User: An arginine on one strand of the target is hemmed in by an aspartate, a phenylalanine and a valine from a nanobody. The target is a PepSY domain-containing protein from a mine drainage metagenome.

Target sequence: MRIRHIVIAISLVTLSTPLLARTFNCTNLDKAHWLPAGEMQNKLVQQGYQVISLNPDNTCYKAVLKTRNGQKFEGIYDPVEGHPLRRQSM

Starting nanobody: QVQLQESGGGLVQPGGSLRLSCAASGSIFTPDSMGWYRQVPGKERELVATIFIDREPYFADSARGRFTISRGNAKNTVYLQMNNLKPEDTAVYYCWSVLRGESRGRTWGQGTQVTVSS

Backbone model:
Amino acid sequence: MRIRHIVIAISLVTLSTPLLARTFNCTNLDKAHWLPAGEMQNKLVQQGYQVISLNPDNTCYKAVLKTRNGQKFEGIYDPVEGHPLRRQSM
Amino acid sequence: QVQLQESGGGLVQPGGSLRLSCAASGSIFTPDSMGWYRQVPGKERELVATIFIDREPYFADSARGRFTISRGNAKNTVYLQMNNLKPEDTAVYYCWSVLRGESRGRTWGQGTQVTVSS
Repeated sequence: MRIRHIVIAISLVTLSTPLLARTFNCTNLDKAHWLPAGEMQNKLVQQGYQVISLNPDNTCYKAVLKTRNGQKFEGIYDPVEGHPLRRQSM
Repeated sequence: QVQLQESGGGLVQPGGSLRLSCAASGSIFTPDSMGWYRQVPGKERELVATIFIDREPYFADSARGRFTISRGNAKNTVYLQMNNLKPEDTAVYYCWSVLRGESRGRTWGQGTQVTVSS
């Protein structure tokens, strides 16, 4: 009589649980109230930035900008009023 | 859980100066950005200034050149130095803060009145 031992190998799969991408909330207003992306870009250019990218990101605009001195940074912008809420050097 | 406490508002004559202060308390999170809005009765609120964690300031056009913004050494306090005040600077000034890791958005103070009148 053969006894089969079933060894259940518990694989320790380290899933990096996303922090549910705790993206910063810039506004509770829906996208109908947002500055159009073209207007947002124009506003940034008028402030003296080179706009490398500008994309929606959850309830914000996320921009990668370059100053006149060549410094790059990422800015998180309120998309309704078009002003920066966070920035981080790149 | 974060509370913002404004101080330094009051009545001042045209051409005068005021320094507003705002302290964040009640959280273990370090504030990322801090800043000031103002609201004139009957008008939409407007940004005055922001200061980022790296101490880089941002000013609305109406404030640039007359106002300065700074952070305390602990980075949980923000100061708005307002010089050459004009009657049109009369408003309720609200402190705001963004907390690092916070998803709910900005935290707001209750406001402090600034009145510029002769």

How do they meet?

Advisor: That arginine is Arg86. The nanobody covers the target's strand from His83 to Arg87, while its CDR3 loop reaches target Phe24 and Asn25. Numbering is sequential along each chain, not by an antibody scheme. Every structure and binding effect here is computed rather than measured. Each variant is compared with the parent sequence, the best design so far.

User: Does p.Tyr58Thr/p.Ser103Ile retain, exceed or fall short of the parent's binding?

Advisor: It is predicted to fall far short. In CDR2, Tyr58 hydrogen-bonds to target Gln47 and rests on His83 and Pro84; in CDR3, Ser103 pairs backbones with target Asn25. The variant has no reliable pose. Threonine may be too short to replace the ring, but either change could be responsible.

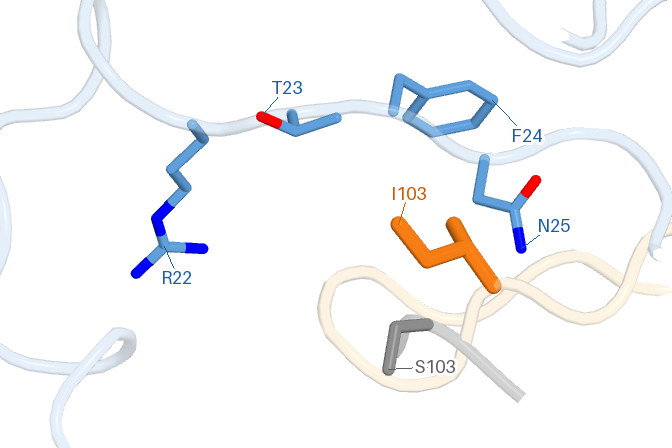
Position 103 in p.Ser103Ile near target Phe24 and Asn25, with the old side chain gray, the new one orange and target residues blue. Dashes in these pictures mark polar contacts in a single prediction; the text goes by what most predictions agree on, which may be fewer bonds.

User: Is p.Ser33Tyr/p.Ser103Leu a tighter or looser binder?

Advisor: Much looser, as modelled, with no dependable placement. Ser33 in CDR1 hydrogen-bonds to the backbone of target Leu85, where tyrosine may not fit, though the leucine could also contribute.

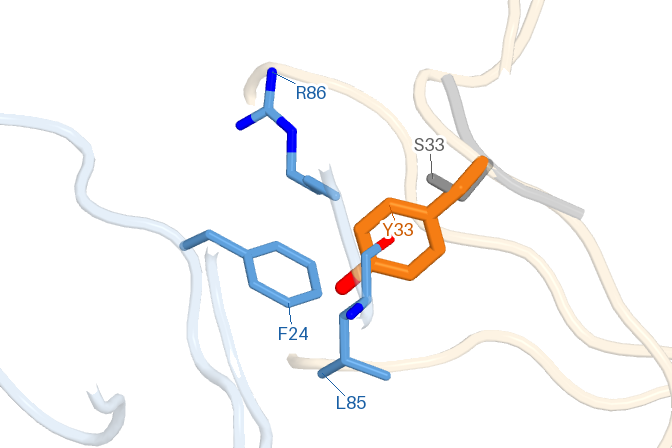
The p.Ser33Tyr change, laid onto the parent's pose, near target Leu85 and Arg86.

User: Tell me if p.Ser103Arg compromises binding.

Advisor: No, predicted binding is about the same, and the parent sequence stays. Arginine keeps the bond to target Asn25, plausibly because a bond between backbones needs no particular side chain.

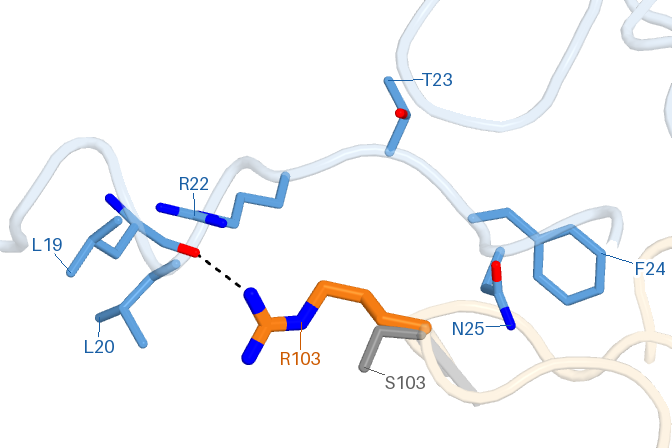
The p.Ser103Arg change near target Thr23, Phe24 and Asn25.

User: Does p.Ser103Gly/p.Arg106His match the parent?

Advisor: It falls short in the prediction, and its pose is uncertain. Arg106 in CDR3 forms a salt bridge with target Asp78 and lies against Leu85. Histidine, shorter and mostly uncharged, probably replaces it poorly, although this pair cannot separate the two changes.

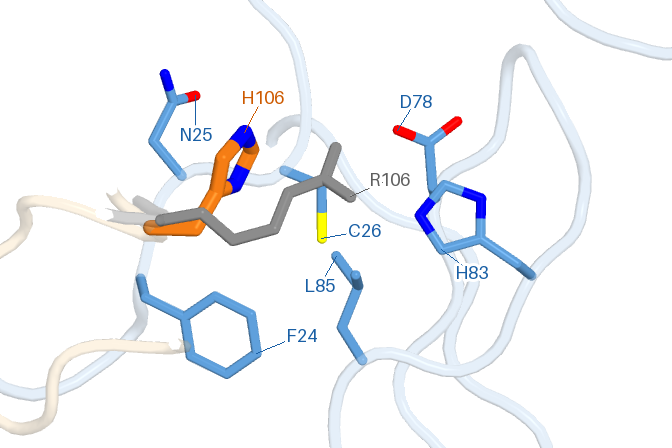
The p.Arg106His change near target Asp78 and Leu85.

User: Tighter or looser with p.Phe52Val/p.Val98Phe?

Advisor: Far looser, by prediction, with no settled pose. Phe52 in CDR2 covers target Pro84, Arg86 and Arg87, while Val98 in CDR3 touches Phe24 and Arg86. The swap could leave a gap at one site, crowd the other, or both.

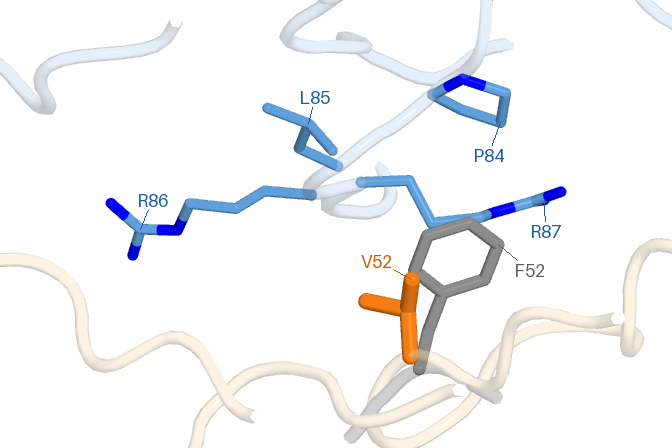
The p.Phe52Val change, laid onto the parent's pose, near target Pro84, Arg86 and Arg87.

User: Does p.Val98Leu/p.Arg100Phe compromise binding?

Advisor: It doesn't; it strengthens predicted binding and becomes the parent sequence. Leu98 keeps valine's contacts with target Phe24 and Arg86, and Phe100, like the arginine before it, only grazes Arg86. Binder Arg106 gains a hydrogen bond to the target's Cys26 backbone, while framework Tyr37 loses its bond to His83 and its packing on Glu81 and His83. A snugger leucine or less positive charge near Arg86 might help, but the contacts don't settle it.

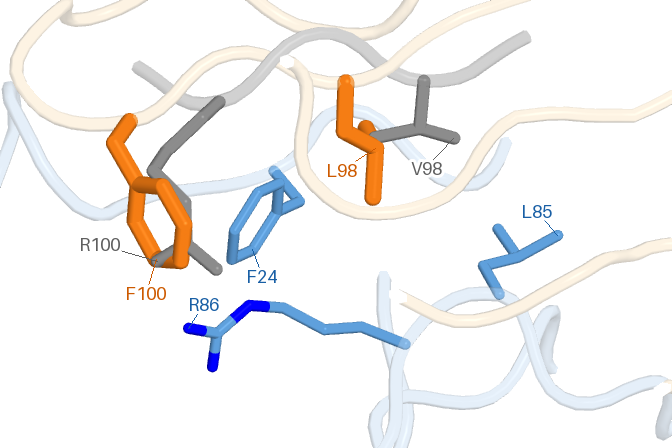
The p.Val98Leu/p.Arg100Phe changes near target Phe24 and Arg86.

User: Does p.Ser33Asp/p.Arg104Lys exceed this parent's binding or fall short?

Advisor: It is computed to fall far short, without a credible pose. Arg104 in CDR3 only brushes target Thr23, and lysine keeps its charge. Suspicion therefore leans toward aspartate, which puts a charge where serine bonds to the target's Leu85 backbone.

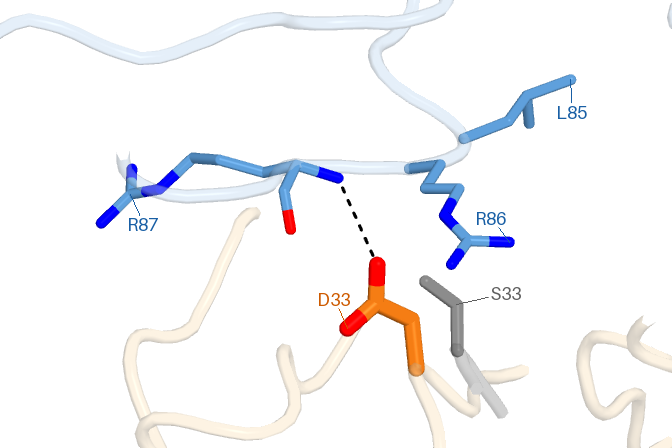
The p.Ser33Asp change near target Leu85 and Arg86.

User: On the current parent, is p.Ser103Arg tighter or looser?

Advisor: Looser, in the model. Here Ser103 just skims target Ala21. Arginine's backbone bonds to target Asn25, but the pose shifts. Binder Tyr37 and Phe100 gain contact with Glu81 and Phe24, respectively, while Leu98 leaves Arg86 and Arg106 loses Cys26. A change that was neutral earlier apparently depends on the surrounding loop.

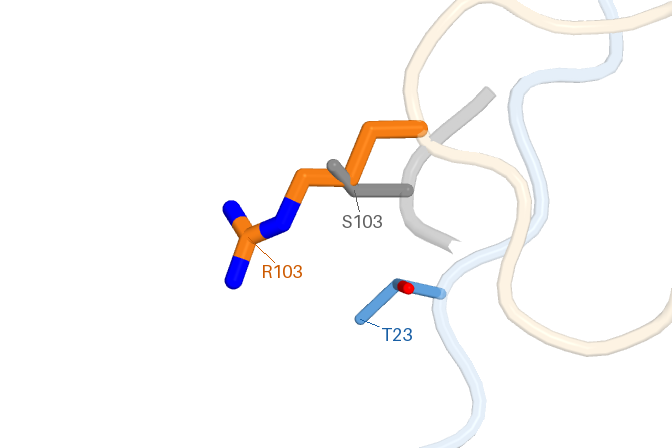
The p.Ser103Arg change near target Thr23, with the parent laid onto the new pose.

User: Is binding compromised by p.Phe52Ile/p.Gly105Gln?

Advisor: Yes, severely, according to the prediction, which finds no trustworthy pose. Phe52 now spans target Pro84 through Arg87, and Gly105 in CDR3 lightly touches Asn25. Losing either the flat ring or glycine's flexibility could matter.

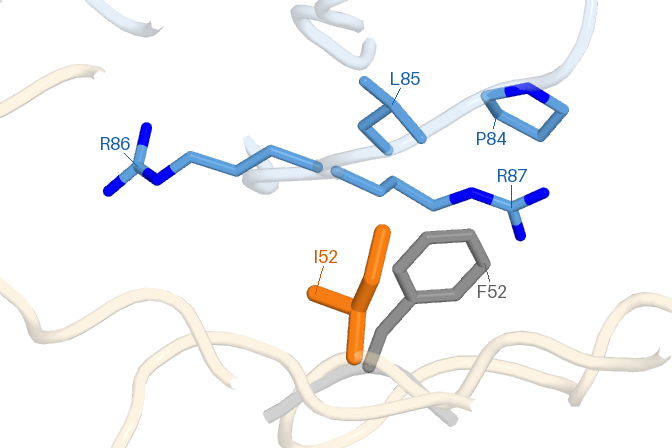
The p.Phe52Ile change, laid onto the parent's pose, near target Pro84 through Arg87.

User: Does p.Thr50Phe/p.Glu102Tyr retain the parent's binding?

Advisor: Its predicted binding falls far short, with no clear placement. Thr50 in CDR2 hardly meets target Pro84 and Leu85, and Glu102 in CDR3 hardly meets Ala21. Such faint contacts explain little, though there may be no room for a ring.

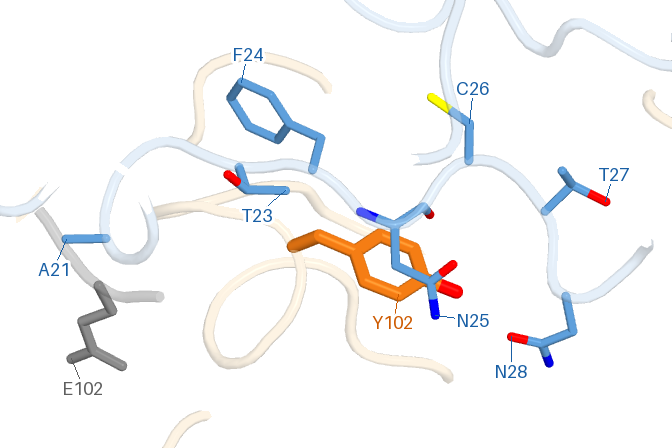
The p.Glu102Tyr change, laid onto the parent's pose, near target Ala21, Thr23 and Asn25.

User: Is p.Asp32Val a tighter or looser binder?

Advisor: Looser, as computed. Asp32 in CDR1 forms a salt bridge with target Arg86; valine touches Arg86 and Phe24 but cannot pair with the charge. The pose shifts, and binder Tyr37, Tyr58 and Phe100 gain contacts, while Leu98 loses Arg86 and Arg106 loses Cys26. The additions seemingly cannot make up for the losses.

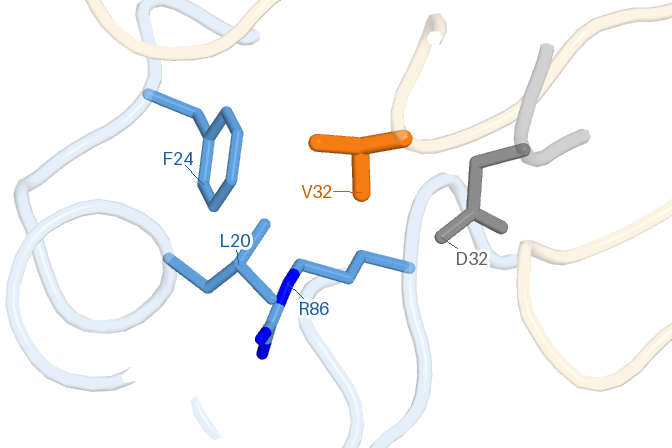
The p.Asp32Val change near target Phe24 and Arg86.

User: Tell me if p.Phe52Glu/p.Leu98Gln compromises binding.

Advisor: Yes, predicted binding suffers greatly, and the pose is unresolved. Both hydrophobic residues touching target Arg86 become polar. Glutamate could in principle pair with an arginine, but these positions appear to need nonpolar packing.

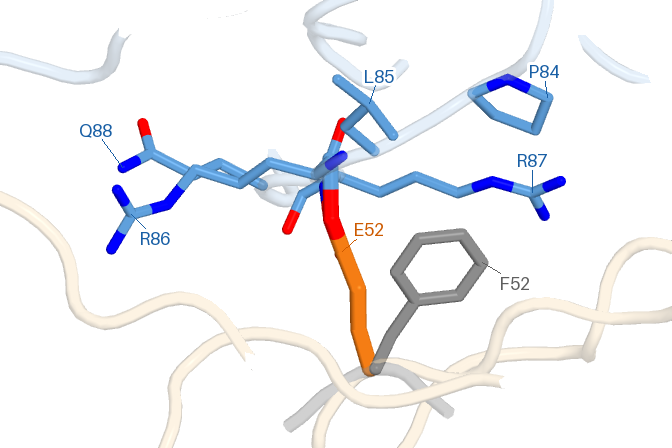
The p.Phe52Glu change near target Pro84, Arg86 and Arg87.

User: How does p.Arg106Asp compare with the parent?

Advisor: It falls far short in the model, which cannot place it with confidence. Arg106 bonds to the target's Cys26 backbone and lies on Leu85. Aspartate lacks that reach and those hydrogen-bond donors, and may be repelled by nearby target Asp78.

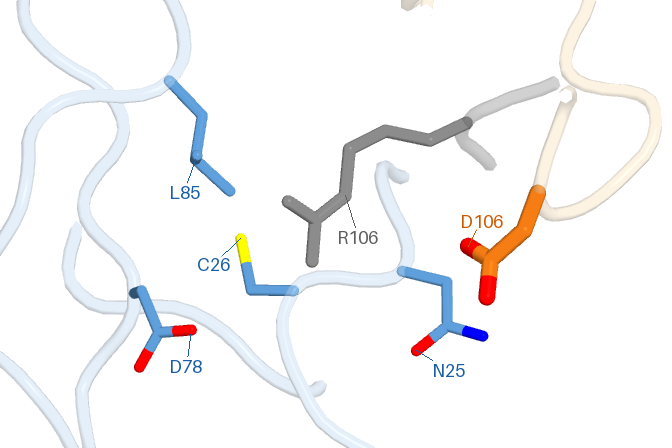
The p.Arg106Asp change, laid onto the parent's pose, near target Cys26, Asp78 and Leu85.

User: Tighter or looser with p.Tyr58Phe?

Advisor: Tighter, by prediction, so it becomes the parent sequence. Tyr58 at this stage hydrogen-bonds to target His83 and rests on His83 and Pro84. Phenylalanine, lacking the hydroxyl, sits against Gln47 and Pro84, and binder Tyr37 regains its bond and packing with His83. The two tyrosines may have been competing for that histidine.

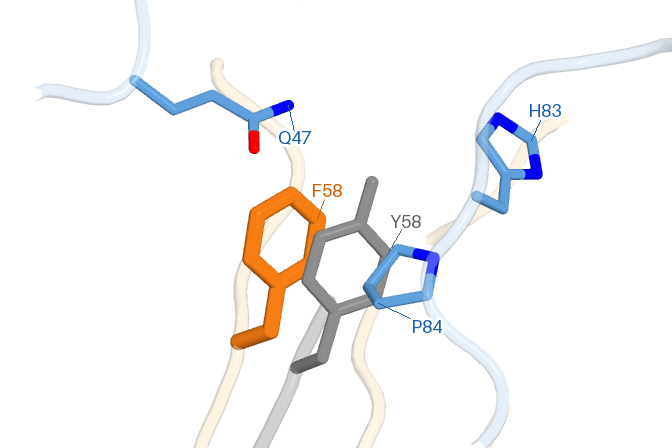
The p.Tyr58Phe change near target Gln47, His83 and Pro84.

User: Does p.Phe100Leu/p.Ser103Gly compromise binding?

Advisor: No, modelled binding strengthens, and both changes enter the parent sequence. Phe100 has no stable contact, whereas leucine nestles against target Phe24 and Arg86. Ser103 had regained its backbone bond to target Asn25; with glycine there, that bond passes to binder Arg104. Better packing, a more pliable loop or both could account for the gain.

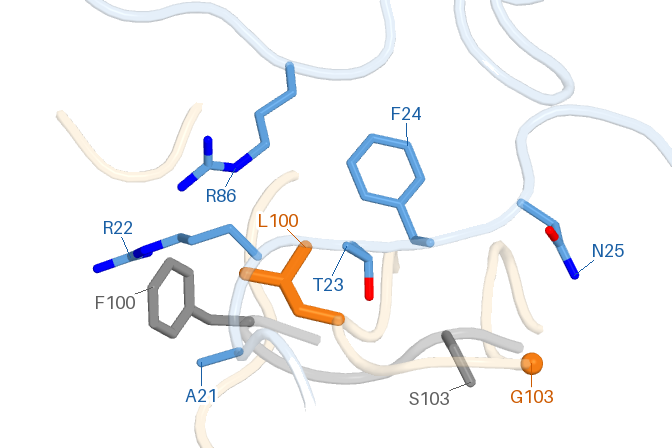
The p.Phe100Leu/p.Ser103Gly changes near target Phe24, Asn25 and Arg86.

User: Does p.Phe52Ile/p.Arg104Tyr retain, exceed or fall short of that binding?

Advisor: It is predicted to fall far short, with no convincing pose. Arg104 holds target Asn25 through its backbone, which tyrosine could also do. That points tentatively to the loss of the Phe52 ring from target Pro84 through Arg87.

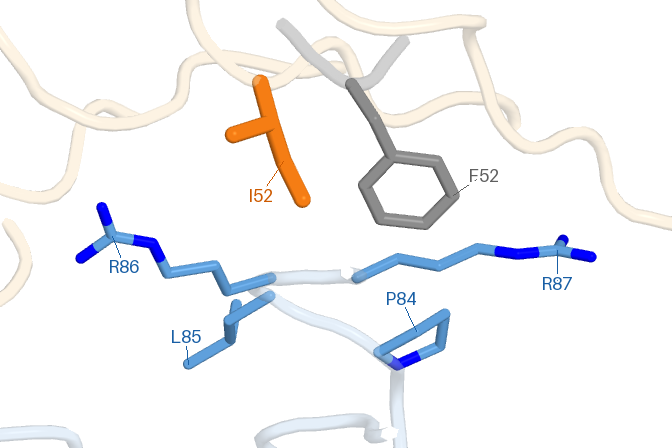
The p.Phe52Ile change near target Pro84 through Arg87.

User: Is p.Phe52Trp/p.Leu100Asp tighter or looser?

Advisor: Much looser, as computed, and its placement is unreliable. Tryptophan may be too large for Phe52's seat on the target strand, while aspartate replaces a hydrophobic contact with target Phe24 and Arg86. Either could be costly.

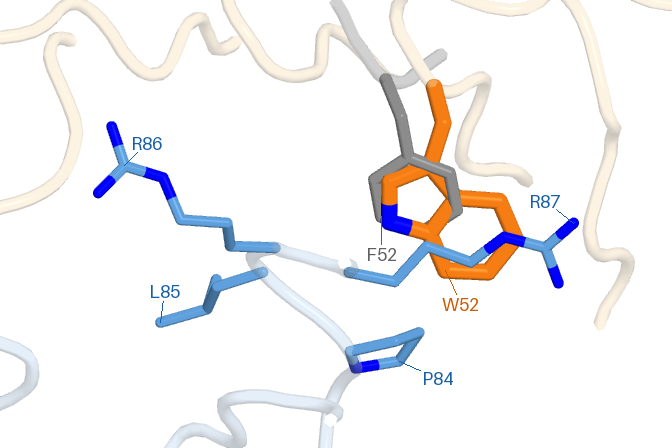
The p.Phe52Trp change near target Pro84 through Arg87.

User: Which design is best overall?

Advisor: The one carrying p.Tyr58Phe/p.Val98Leu/p.Arg100Leu/p.Ser103Gly relative to the start. It is predicted to bind far better, with a confidently modelled interface.

Final sequence: QVQLQESGGGLVQPGGSLRLSCAASGSIFTPDSMGWYRQVPGKERELVATIFIDREPFFADSARGRFTISRGNAKNTVYLQMNNLKPEDTAVYYCWSLLLGEGRGRTWGQGTQVTVSS

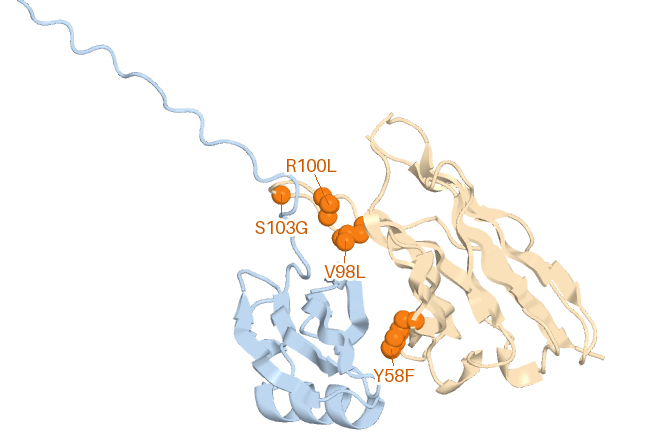
The final complex, with the target pale blue, the binder pale orange and side chains that differ from the start as orange spheres.

User: What does this target want from a binder?

Advisor: The predictions favor surrounding target Arg86 with an acid at binder position 32, phenylalanine at 52 and leucines at 98 and 100, which also cover target Phe24. Along the same strand, binder Ser33 bonds to the Leu85 backbone, Trp96 packs on Leu85, Tyr37 bonds to His83 and Phe58 lies on Pro84. Long, positive side chains meet the target's acids: Arg45 pairs with Glu81, and Arg106 pairs with Asp78 while bonding to the Cys26 backbone. Target Thr23 and Asn25 are held by the CDR3 backbone, with glycine at 103 in the best design.

The predictions disfavor trading the acid at 32 for valine, reversing the charge at 106, restoring the hydroxyl at 58 or placing arginine at 103 in the altered loop. Replacing Phe52 or Ser33, or making 98 or 100 polar, also looks risky, though those warnings come only from paired changes.